User: The target is the bacterial endoribonuclease YbeY, and its sequence is: MNNLDLEVIIQNNSLSDYIPSIKKISSWLGHIPDRMIDKYVTIRIVDELESKDINLRYRKIDRATNVLAFPSGNMALVEIEEALPLGDLVICAPLLEKEAISENKTLDSHWAHILIHGILHLIGYDHEQPLKADIMEDLESRILLEIGFDDPYS
The starting binder, an 83-residue miniprotein, is: SDELDREIARMAAMGTDELRAFAGGDAEKLKALYLLVFLRLKEVVEEARRSGSAETKALVETNKKAAKNLYVVSRQVIYEARN

Predicted structure:
């Protein structure tokens, strides 16, 4: 049984008609094999203008993007592991909808992929280097197939 | 102290809007409060490990909730800051 150890906190600031339920999100993230006991994540859901603003402020890129991952940073010298934030995801719901249509994916499969991708970033996976990107993408594919979605990298 | 623990309990019980107003919408104040609660959490976790008492375990849960509330609101304020 893949019970979600991670607490998910939704901050919905989007006017999008479709946002997956927290139950659905928790079910998908429960397939991530890494243990996240007593951790939490904030998922801020935004529209394109806010996505662009945040992307410009923190990445110096003046356009909306599907997901931004902000690790909690080093809480320095922490010997306790209780109640630590994993970090934040900022997800642009209308852009996910546009991408799902363009790529002929269901909304749920695309949301699940982007959420899993974001969480893997927060726990330390890296896709900037080709070999590490292959490892991360293989893991994403395995998780999505286990959930029952198509492989997003096929 | 008892005063600190009472203040932490108040923050643990606050909703998002209430906590934001309590801190005057100030991200730096929220971050400072988060650090204060987090350091207290470290202390009470150590106390609970030694004593195992229901009282210290309850204090751990209260501090966890306050720290989480402060972190979440501080991130909201930061993202909502425009300019």
């Amino acid at each position: 049984m893949n019970n979600l150890d991670l607490e998910v906190i939704i901050q919905n600031n989007s006017l999008s008609d479709y946002i997956p339920s927290i139950k659905k999100i928790s079910s998908w993230l429960g397939h991530i094999p890494d243990r996240m006991i007593d951790k939490y994540v904030t998922i801020r859901i935004v529209d394109e203008l806010e996505s662009k603003d945040i992307n410009l402020r923190y990445r110096k890129i003046d356009r909306a993007t599907n997901v931004l991952a902000f690790p909690s940073g080093n809480m320095a010298l922490v010997e306790i592991e209780e109640a630590l934030p994993l970090g934040d995801l900022v997800i642009c719901a209308p852009l996910l909808e546009k991408e799902a249509i363009s790529e002929n994916k269901t909304l749920d499969s695309h949301w699940a992929h982007i959420l899993i991708h974001g969480i893997l970033h927060l726990i330390g996976y890296d896709h900037e280097q080709p070999l590490k990107a292959d490892i991360m993408e293989d893991l994403e594919s395995r998780i999505l197939l286990e959930i029952g979605f198509d492989d997003p990298y096929s | 102290s008892d005063e600190l623990d009472r203040e932490i309990a108040r923050m643990a019980a606050m909703g998002t809007d209430e906590l934001r107003a309590f801190a005057g919408g100030d991200a730096e104040k929220l971050k400072a409060l988060y650090l204060l609660v987090f350091l207290r959490l470290k202390e009470v976790v150590e106390e609970a490990r030694r004593s195992g008492s229901a009282e210290t375990k309850a204090l751990v849960e209260t501090n966890k909730k306050a720290a989480k509330n402060l972190y979440v609101v501080s991130r909201q304020v930061i993202y909502e800051a425009r300019n």
What does the binding site look like?

Reply: It is a mixed surface. Target strands supply E7, I9, Q11, Y40, T42, R44, F70, G87, D88 and V90, and a target helix adds E50, D53, I54, R57 and Y58. Beside them runs a loop with greasy residues (M75, L77, V78, I80, L84) and acidic ones (E79, E82). The starting binder covers this with two helices. From helix 3, Y34, F38, L41 and V45 lie along the loop. From helix 4, K64, K68, Y71, V72, R75 and Y79 reach the strands and the target helix, with K68 paired to the target's E7 and R75 to its D88. The structures are modelled, and every effect on binding given here comes from a computed interface score, not from an experiment.

User: Start with A23G. Residue 23 is on the binder's helix 2, and the mutation removes a single methyl group. What happens?

Reply: Predicted binding is stronger, so G23 enters the baseline. Neither A23 nor G23 has a lasting contact with the target. The recorded differences are at the binder's Y71, which now rests against the target's S72 but loses its hydrogen bond to D88. That is one contact gained and one lost, so the contacts don't explain the gain.

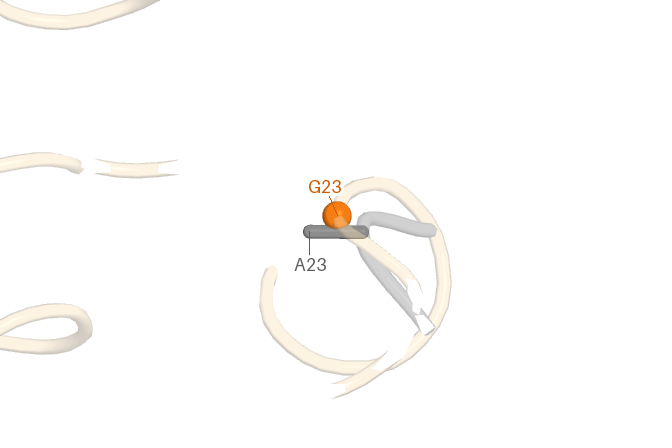
A23G in close-up, with the old side chain gray and the new one orange; no target residue, which would be blue, is close enough to be drawn. Only one of the repeated predictions is pictured each time, with dashes for its possible hydrogen bonds; the text goes by what most predictions agree on, which may be fewer bonds.

User: Next is R49K on helix 3, which swaps one positively charged side chain for another. Does the model notice?

Reply: Hardly: computed binding stays about level, and the baseline keeps R49. In the baseline, R49 forms a salt bridge with the target's E82, while K49 has no lasting contact at all. Since losing the bridge costs so little, it probably contributes little to the predicted binding. A charge pair at the edge of an interface can be worth less than it looks.

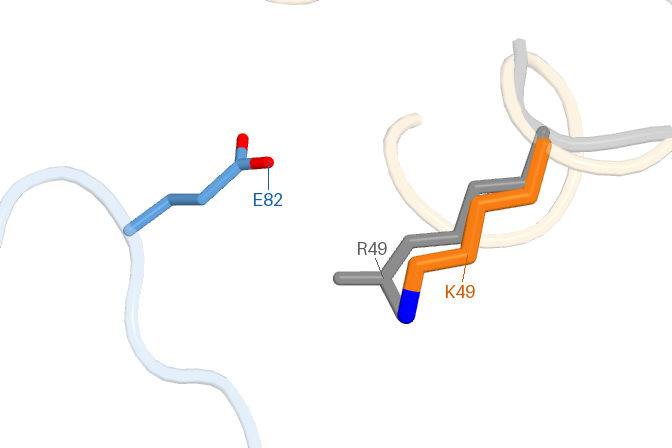
R49K in close-up, with the target's E82.

User: Now a double mutation on helix 4, S74W/I78E. One residue becomes a large aromatic, and the other goes from greasy to acidic. How does the pair do?

Reply: It is a better predicted binder, and both mutations are carried forward. W74 has no lasting target contact here, and neither did S74. At 78, the backbone hydrogen bond to the target's R57 is kept, and the new E78 adds a hydrogen bond to Y58. Nearby, Y71 regains its hydrogen bond to D88 and reaches T42, while Y79 now touches Y58. A polar side chain plausibly suits Y58, which has a hydroxyl to pair with, but the two mutations came together, so neither can claim the gain.

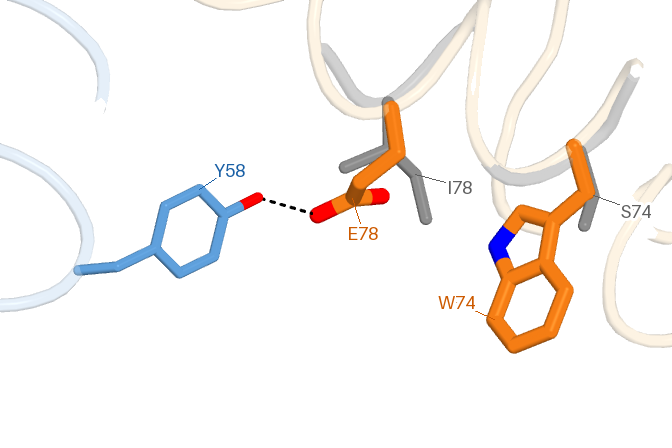
S74W/I78E in close-up, with the target's Y58.

User: On that new baseline, try A67G. It is another alanine-to-glycine mutation, this time on helix 4.

Reply: This one is predicted to diminish binding, and A67 stays. The contacts say little about why, because both residues only graze the target's Y40. One possible reason is that glycine tends to loosen a helix, and helix 4 carries much of the interface. G23, by contrast, sits on a helix with no listed target contacts.

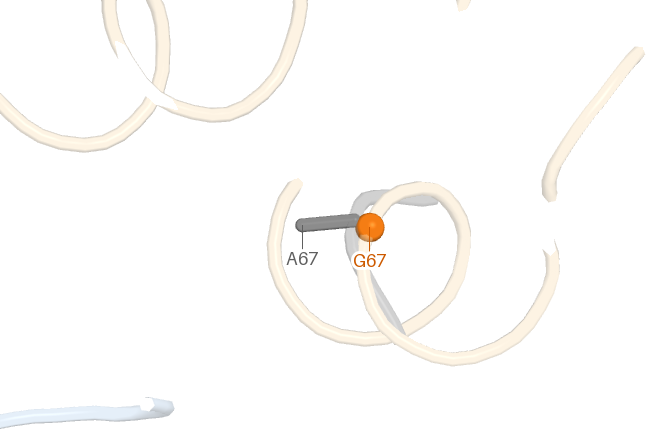
A67G in close-up; no target residue is close enough to be drawn.

User: What about R49H/E78S? It changes the helix 3 arginine again, along with the recently added glutamate on helix 4.

Reply: Computed binding goes down by a wide margin, and the baseline is unchanged. H49 only brushes E82, where R49 had a salt bridge. S78 keeps the backbone hydrogen bond to R57 but loses the side chain's hydrogen bond to Y58, perhaps because serine is shorter than glutamate. The binder also shifts on the target, so the drop can't be pinned on either mutation. R49K did lose the same salt bridge at almost no predicted cost.

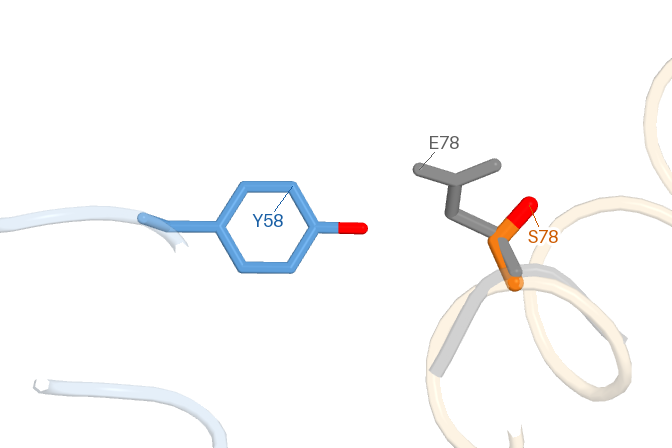
E78S in close-up, with the target's Y58.

User: Then R75H, also on helix 4. Histidine is smaller than arginine and often uncharged. Is that enough?

Reply: It is not, as predicted binding is weaker and R75 remains. The arginine lies against the target's D88 and forms a salt bridge with it. H75 still touches D88 and makes a hydrogen bond, but the salt bridge is gone. The likely reason is that an acidic partner favors a full positive charge. Two neighboring contacts vanish as well, Y71 with T42 and E78 with Y58.

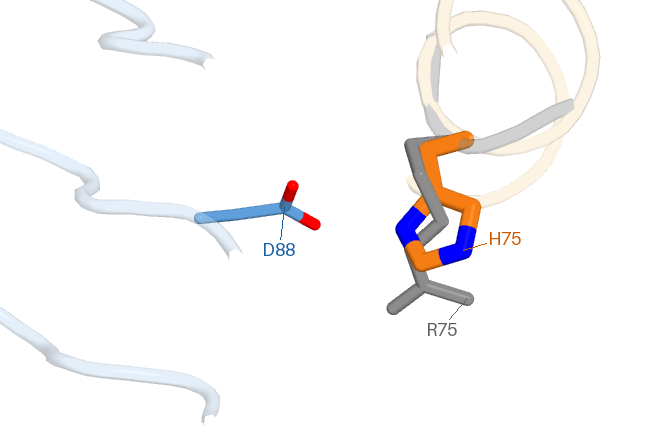
R75H in close-up, with the target's D88.

User: Y79F removes just one hydroxyl near the end of helix 4. What does the model make of that?

Reply: The mutation is predicted to boost binding, and F79 joins the baseline. Y79 sits among the target's R44, I54, Y58, F70, D88 and V90, with a side-chain hydrogen bond to D88. F79 keeps all of those neighbors, plus the backbone hydrogen bond to R57, and gives up only the bond to D88. The ring seems to matter more here than the hydroxyl, which may be costly to bury among greasy neighbors. D88 is not left alone, since Y71 and R75 both still engage it.

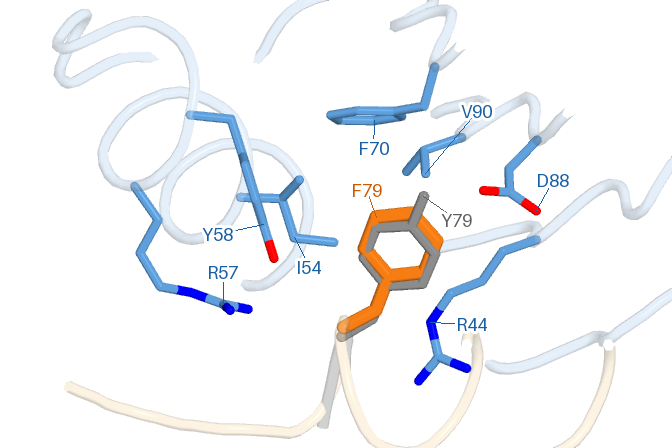
Y79F in close-up, with the target's R44, I54, R57, Y58, F70, D88 and V90.

User: If that spot likes a greasy side chain, would methionine do? The design is K42R/F79M, with the first mutation on helix 3.

Reply: Computed binding falls sharply, and the baseline holds. M79 touches only I54 and F70, losing R44, Y58, D88 and V90, as might be expected when a slim chain replaces a broad ring. R42 still lies against I80 but drops the salt bridge that K42 made with the target's E79. Contacts from V45, K64 and R82 disappear too. With two mutations and such widespread losses, the blame can't be divided.

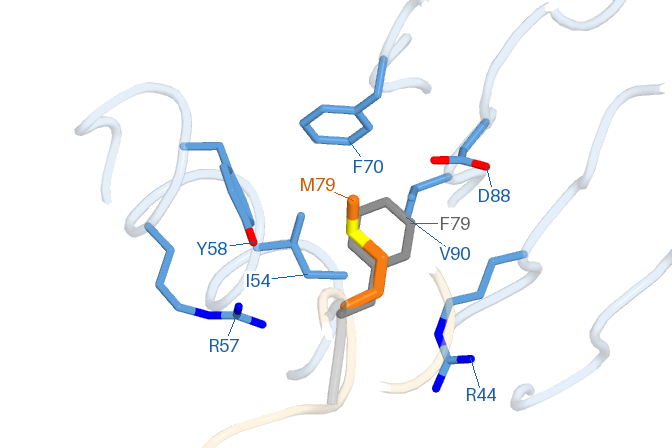
F79M in close-up, with the target's R44, I54, R57, Y58, F70, D88 and V90.

User: Consider Y71R/A81W: an aromatic becomes a charged residue on helix 4, and a tryptophan goes into the loop after it.

Reply: The pair is a poorer predicted binder, so neither mutation is kept. Y71 lies against the target's Y40, T42, P85 and D88, and hydrogen bonds to D88. R71 gains a salt bridge with D88 but otherwise touches only P85 and G87. W81 merely skims R57, where A81 had a backbone hydrogen bond. One added charge pair apparently doesn't make up for the lost contacts, though the pair alone can't say which mutation hurts.

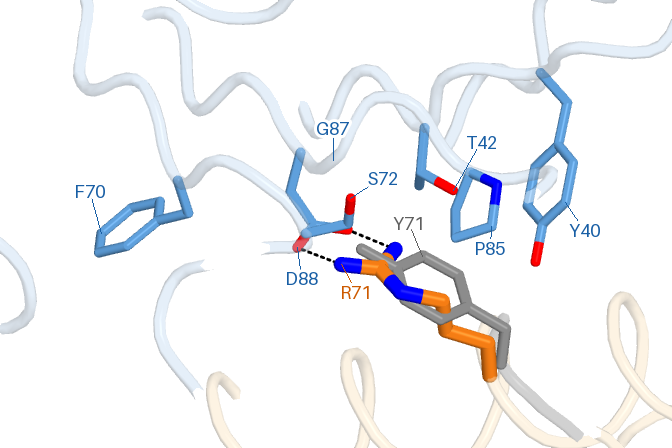
Y71R in close-up, with the target's Y40, T42, F70, S72, P85, G87 and D88.

User: E78Y puts an aromatic ring opposite the target's own Y58. Could the two rings stack?

Reply: Y78 does rest against Y58, yet this design is a far weaker predicted binder, and E78 stays. The mutation loses both the hydrogen bond to Y58 and the backbone hydrogen bond to R57. F79 also lets go of Y58, and V45 and K64 lose touch with E82. A bulky ring may simply be too large to fit here without disturbing its surroundings.

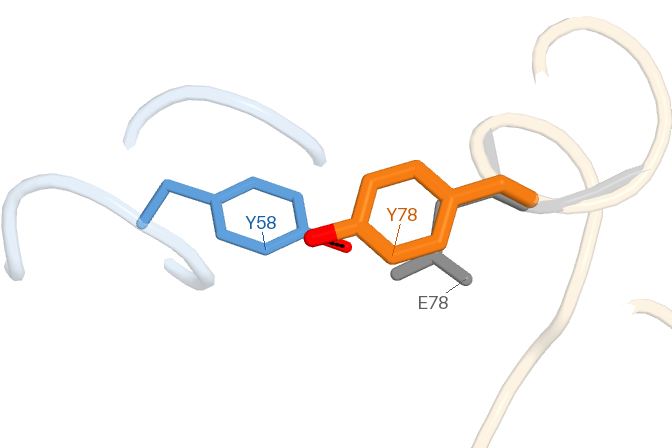
E78Y in close-up, with the target's Y58.

User: Back to two earlier positions with K42H/Y71K. What does the model predict?

Reply: Binding is predicted to be much weaker, and the baseline stands. The model doesn't settle on a reliable placement for this design, so there are no new contacts to interpret. What is at risk is clear from the baseline: K42's salt bridge with E79, and Y71's broad contact with the strands. Lysine has no ring to replace the tyrosine's, which may be part of the problem, but the two mutations can't be separated.

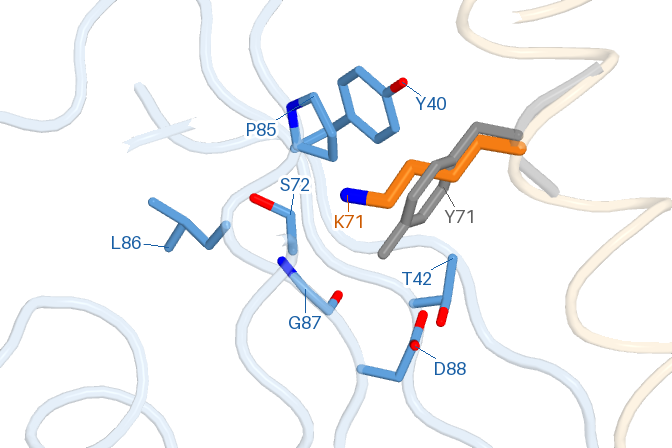
Y71K in close-up, laid onto the earlier design's pose, with the target's Y40, T42, S72, P85, L86, G87 and D88.

User: Perhaps 71 only needs a ring. R49M/Y71F keeps one there and also removes the charge at 49.

Reply: Computed binding drops steeply again, and both original residues stay. Here too the model gives no trustworthy placement. F71 keeps the ring but has no hydroxyl, so it can't make Y71's hydrogen bond to D88. That could matter, though M49 changed at the same time. R49 was only grazing E82 in this baseline.

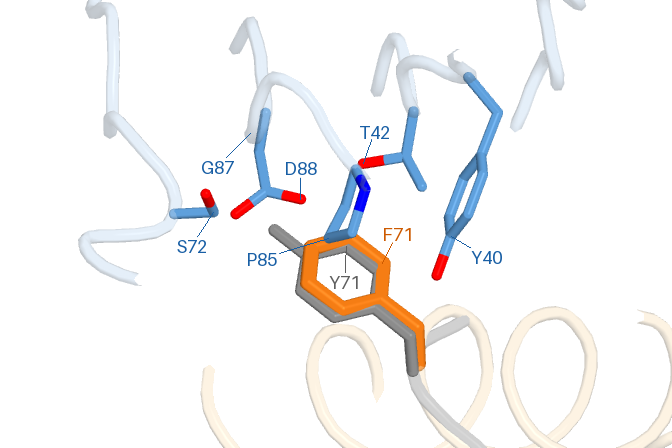
Y71F in close-up, laid onto the earlier design's pose, with the target's Y40, T42, S72, P85, G87 and D88.

User: Y71R was tried earlier only alongside A81W. How does it do alone?

Reply: Alone it is a much poorer predicted binder, and Y71 stays. The drop is larger than for the pair, so W81 can't be assumed to have caused the earlier loss. The binder has no dependable modelled position this time, and the contacts don't explain why the single mutation does worse. It does show that replacing this tyrosine is enough to lower the prediction.

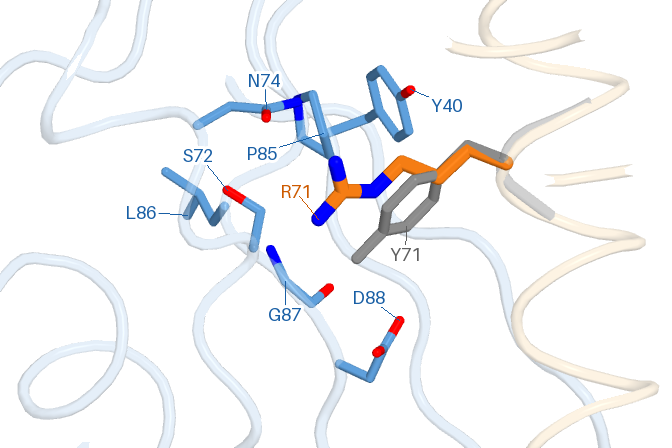
Y71R in close-up, laid onto the earlier design's pose, with the target's Y40, S72, N74, P85, L86, G87 and D88.

User: And Y71N/R75E, which shrinks one residue and reverses the charge of the other?

Reply: Predicted binding is far weaker, and nothing is carried forward. Once more the model can't place the binder with confidence. An acid at 75 would be expected to repel the target's D88, where R75 attracts it. N71 is also too small to cover what the tyrosine covers. Either change could be harmful, and the pair doesn't show which matters more.

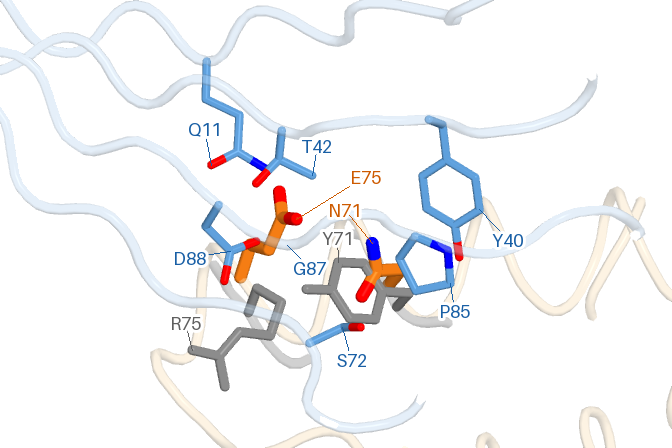
Y71N/R75E in close-up, laid onto the earlier design's pose, with the target's Q11, Y40, T42, S72, P85, G87 and D88.

User: Moving to helix 3, L35E/F38M exchanges a greasy residue for an acid and a ring for a flexible chain.

Reply: Computed binding goes up, and both mutations enter the baseline. L35 had no lasting target contact, while E35 lies against L77. M38 keeps F38's contact with I80 but gives up L84, and L39 now meets V78. Methionine's flexibility may suit this uneven greasy loop, but the contacts don't show which mutation helps.

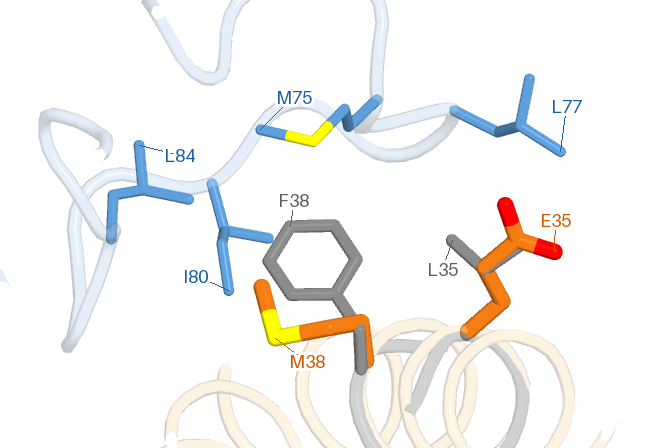
L35E/F38M in close-up, with the target's M75, L77, I80 and L84.

User: On this baseline, R75M keeps a long side chain but drops the charge. Is length enough?

Reply: It doesn't appear to be: the mutation is predicted to diminish binding severely, and R75 stays. M75 on the binder still touches the target's own M75 and D88, so the direct loss is the salt bridge with D88. That points to the charge as important. Contacts from K64 to A83, K68 to I9 and Y71 to T42 are lost as well.

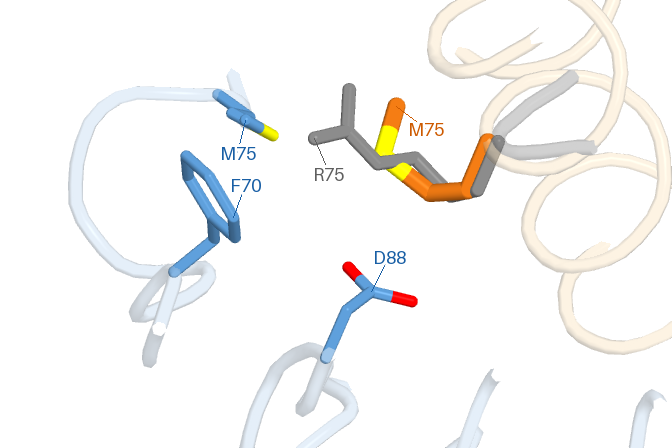
R75M in close-up, with the target's F70, M75 and D88.

User: F79L tests a smaller greasy side chain at 79, with no second mutation.

Reply: Predicted binding is weaker, and F79 is kept. L79 holds on to I54, F70 and the backbone hydrogen bond to R57, but loses R44, Y58, D88 and V90. Leucine probably can't span the space that the flat ring fills. Y71 also loses its contacts with T42 and D88, and new ones from Y34 and E80 don't offset the change.

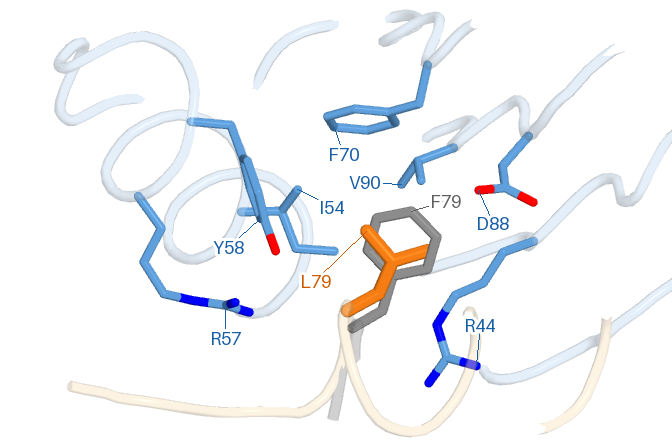
F79L in close-up, with the target's R44, I54, R57, Y58, F70, D88 and V90.

User: What about A67S/R75K? The charge at 75 is preserved, and 67 gains a small polar group.

Reply: This is a poorer predicted binder, so the baseline is unchanged. K75 keeps the salt bridge with D88 but no longer touches the target's M75, which fits lysine's slimmer end. S67 just grazes Y40 and A83. R49's salt bridge with E82 and Y71's contact with T42 also go. The pair doesn't reveal which mutation costs more.

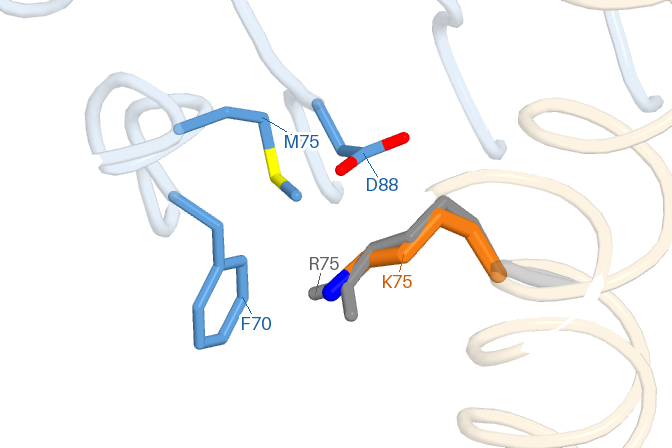
R75K in close-up, with the target's F70, M75 and D88.

User: Which design is the best overall, then?

Reply: It is the baseline that holds A23G, L35E, F38M, S74W, I78E and Y79F, and its computed binding is far stronger than the starting design's. In its confidently modelled interface, W74 now touches the target's M75, a contact it lacked when it was introduced.
The best design's sequence is: SDELDREIARMAAMGTDELRAFGGGDAEKLKALYELVMLRLKEVVEEARRSGSAETKALVETNKKAAKNLYVVWRQVEFEARN

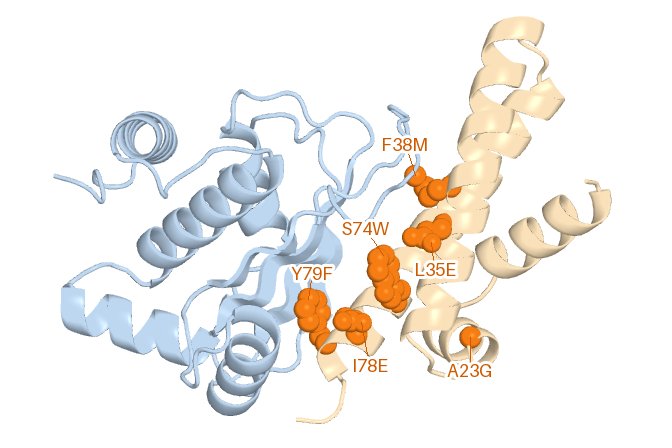
The whole final complex, with the target pale blue, the binder pale orange, and the side chains that differ from the start as orange spheres.

User: So what does this target want from a binder?

Reply: The predictions favor a helix 4 built around four positions. Position 79 wants a flat aromatic ring, and phenylalanine is preferred to tyrosine. Leucine does worse there, as does methionine in a pair. Position 71 wants tyrosine, with both its ring and its hydrogen bond to D88. Arginine fails there alone, and phenylalanine, lysine and asparagine fail in pairs. Position 75 wants arginine, for its charge against D88 and its reach to M75. Histidine and methionine lose out, and lysine and glutamate do so in pairs. Position 78 favors glutamate facing Y58, although it arrived with W74. Tyrosine is predicted to be much worse there, and serine also falls short in a pair.

Along the target's loop, helix 3 does well with E35 and M38, but only their combined effect is known. R49 can become lysine at little predicted cost. Replacements at K42 were only tried in losing pairs, so its importance is unsettled. K64 and K68 face the acids D38 and E7, which makes sense by charge, but neither was varied.

The things to avoid are a shrunken side chain at 79, a lost positive charge at 75, and a bulky ring at 78. A67 is also best left alone, since glycine lowers the prediction there, and so does serine when paired with R75K. More broadly, a new contact is no guarantee of a gain: R71 found a salt bridge and Y78 found a ring to rest on, yet both designs are predicted to bind less well.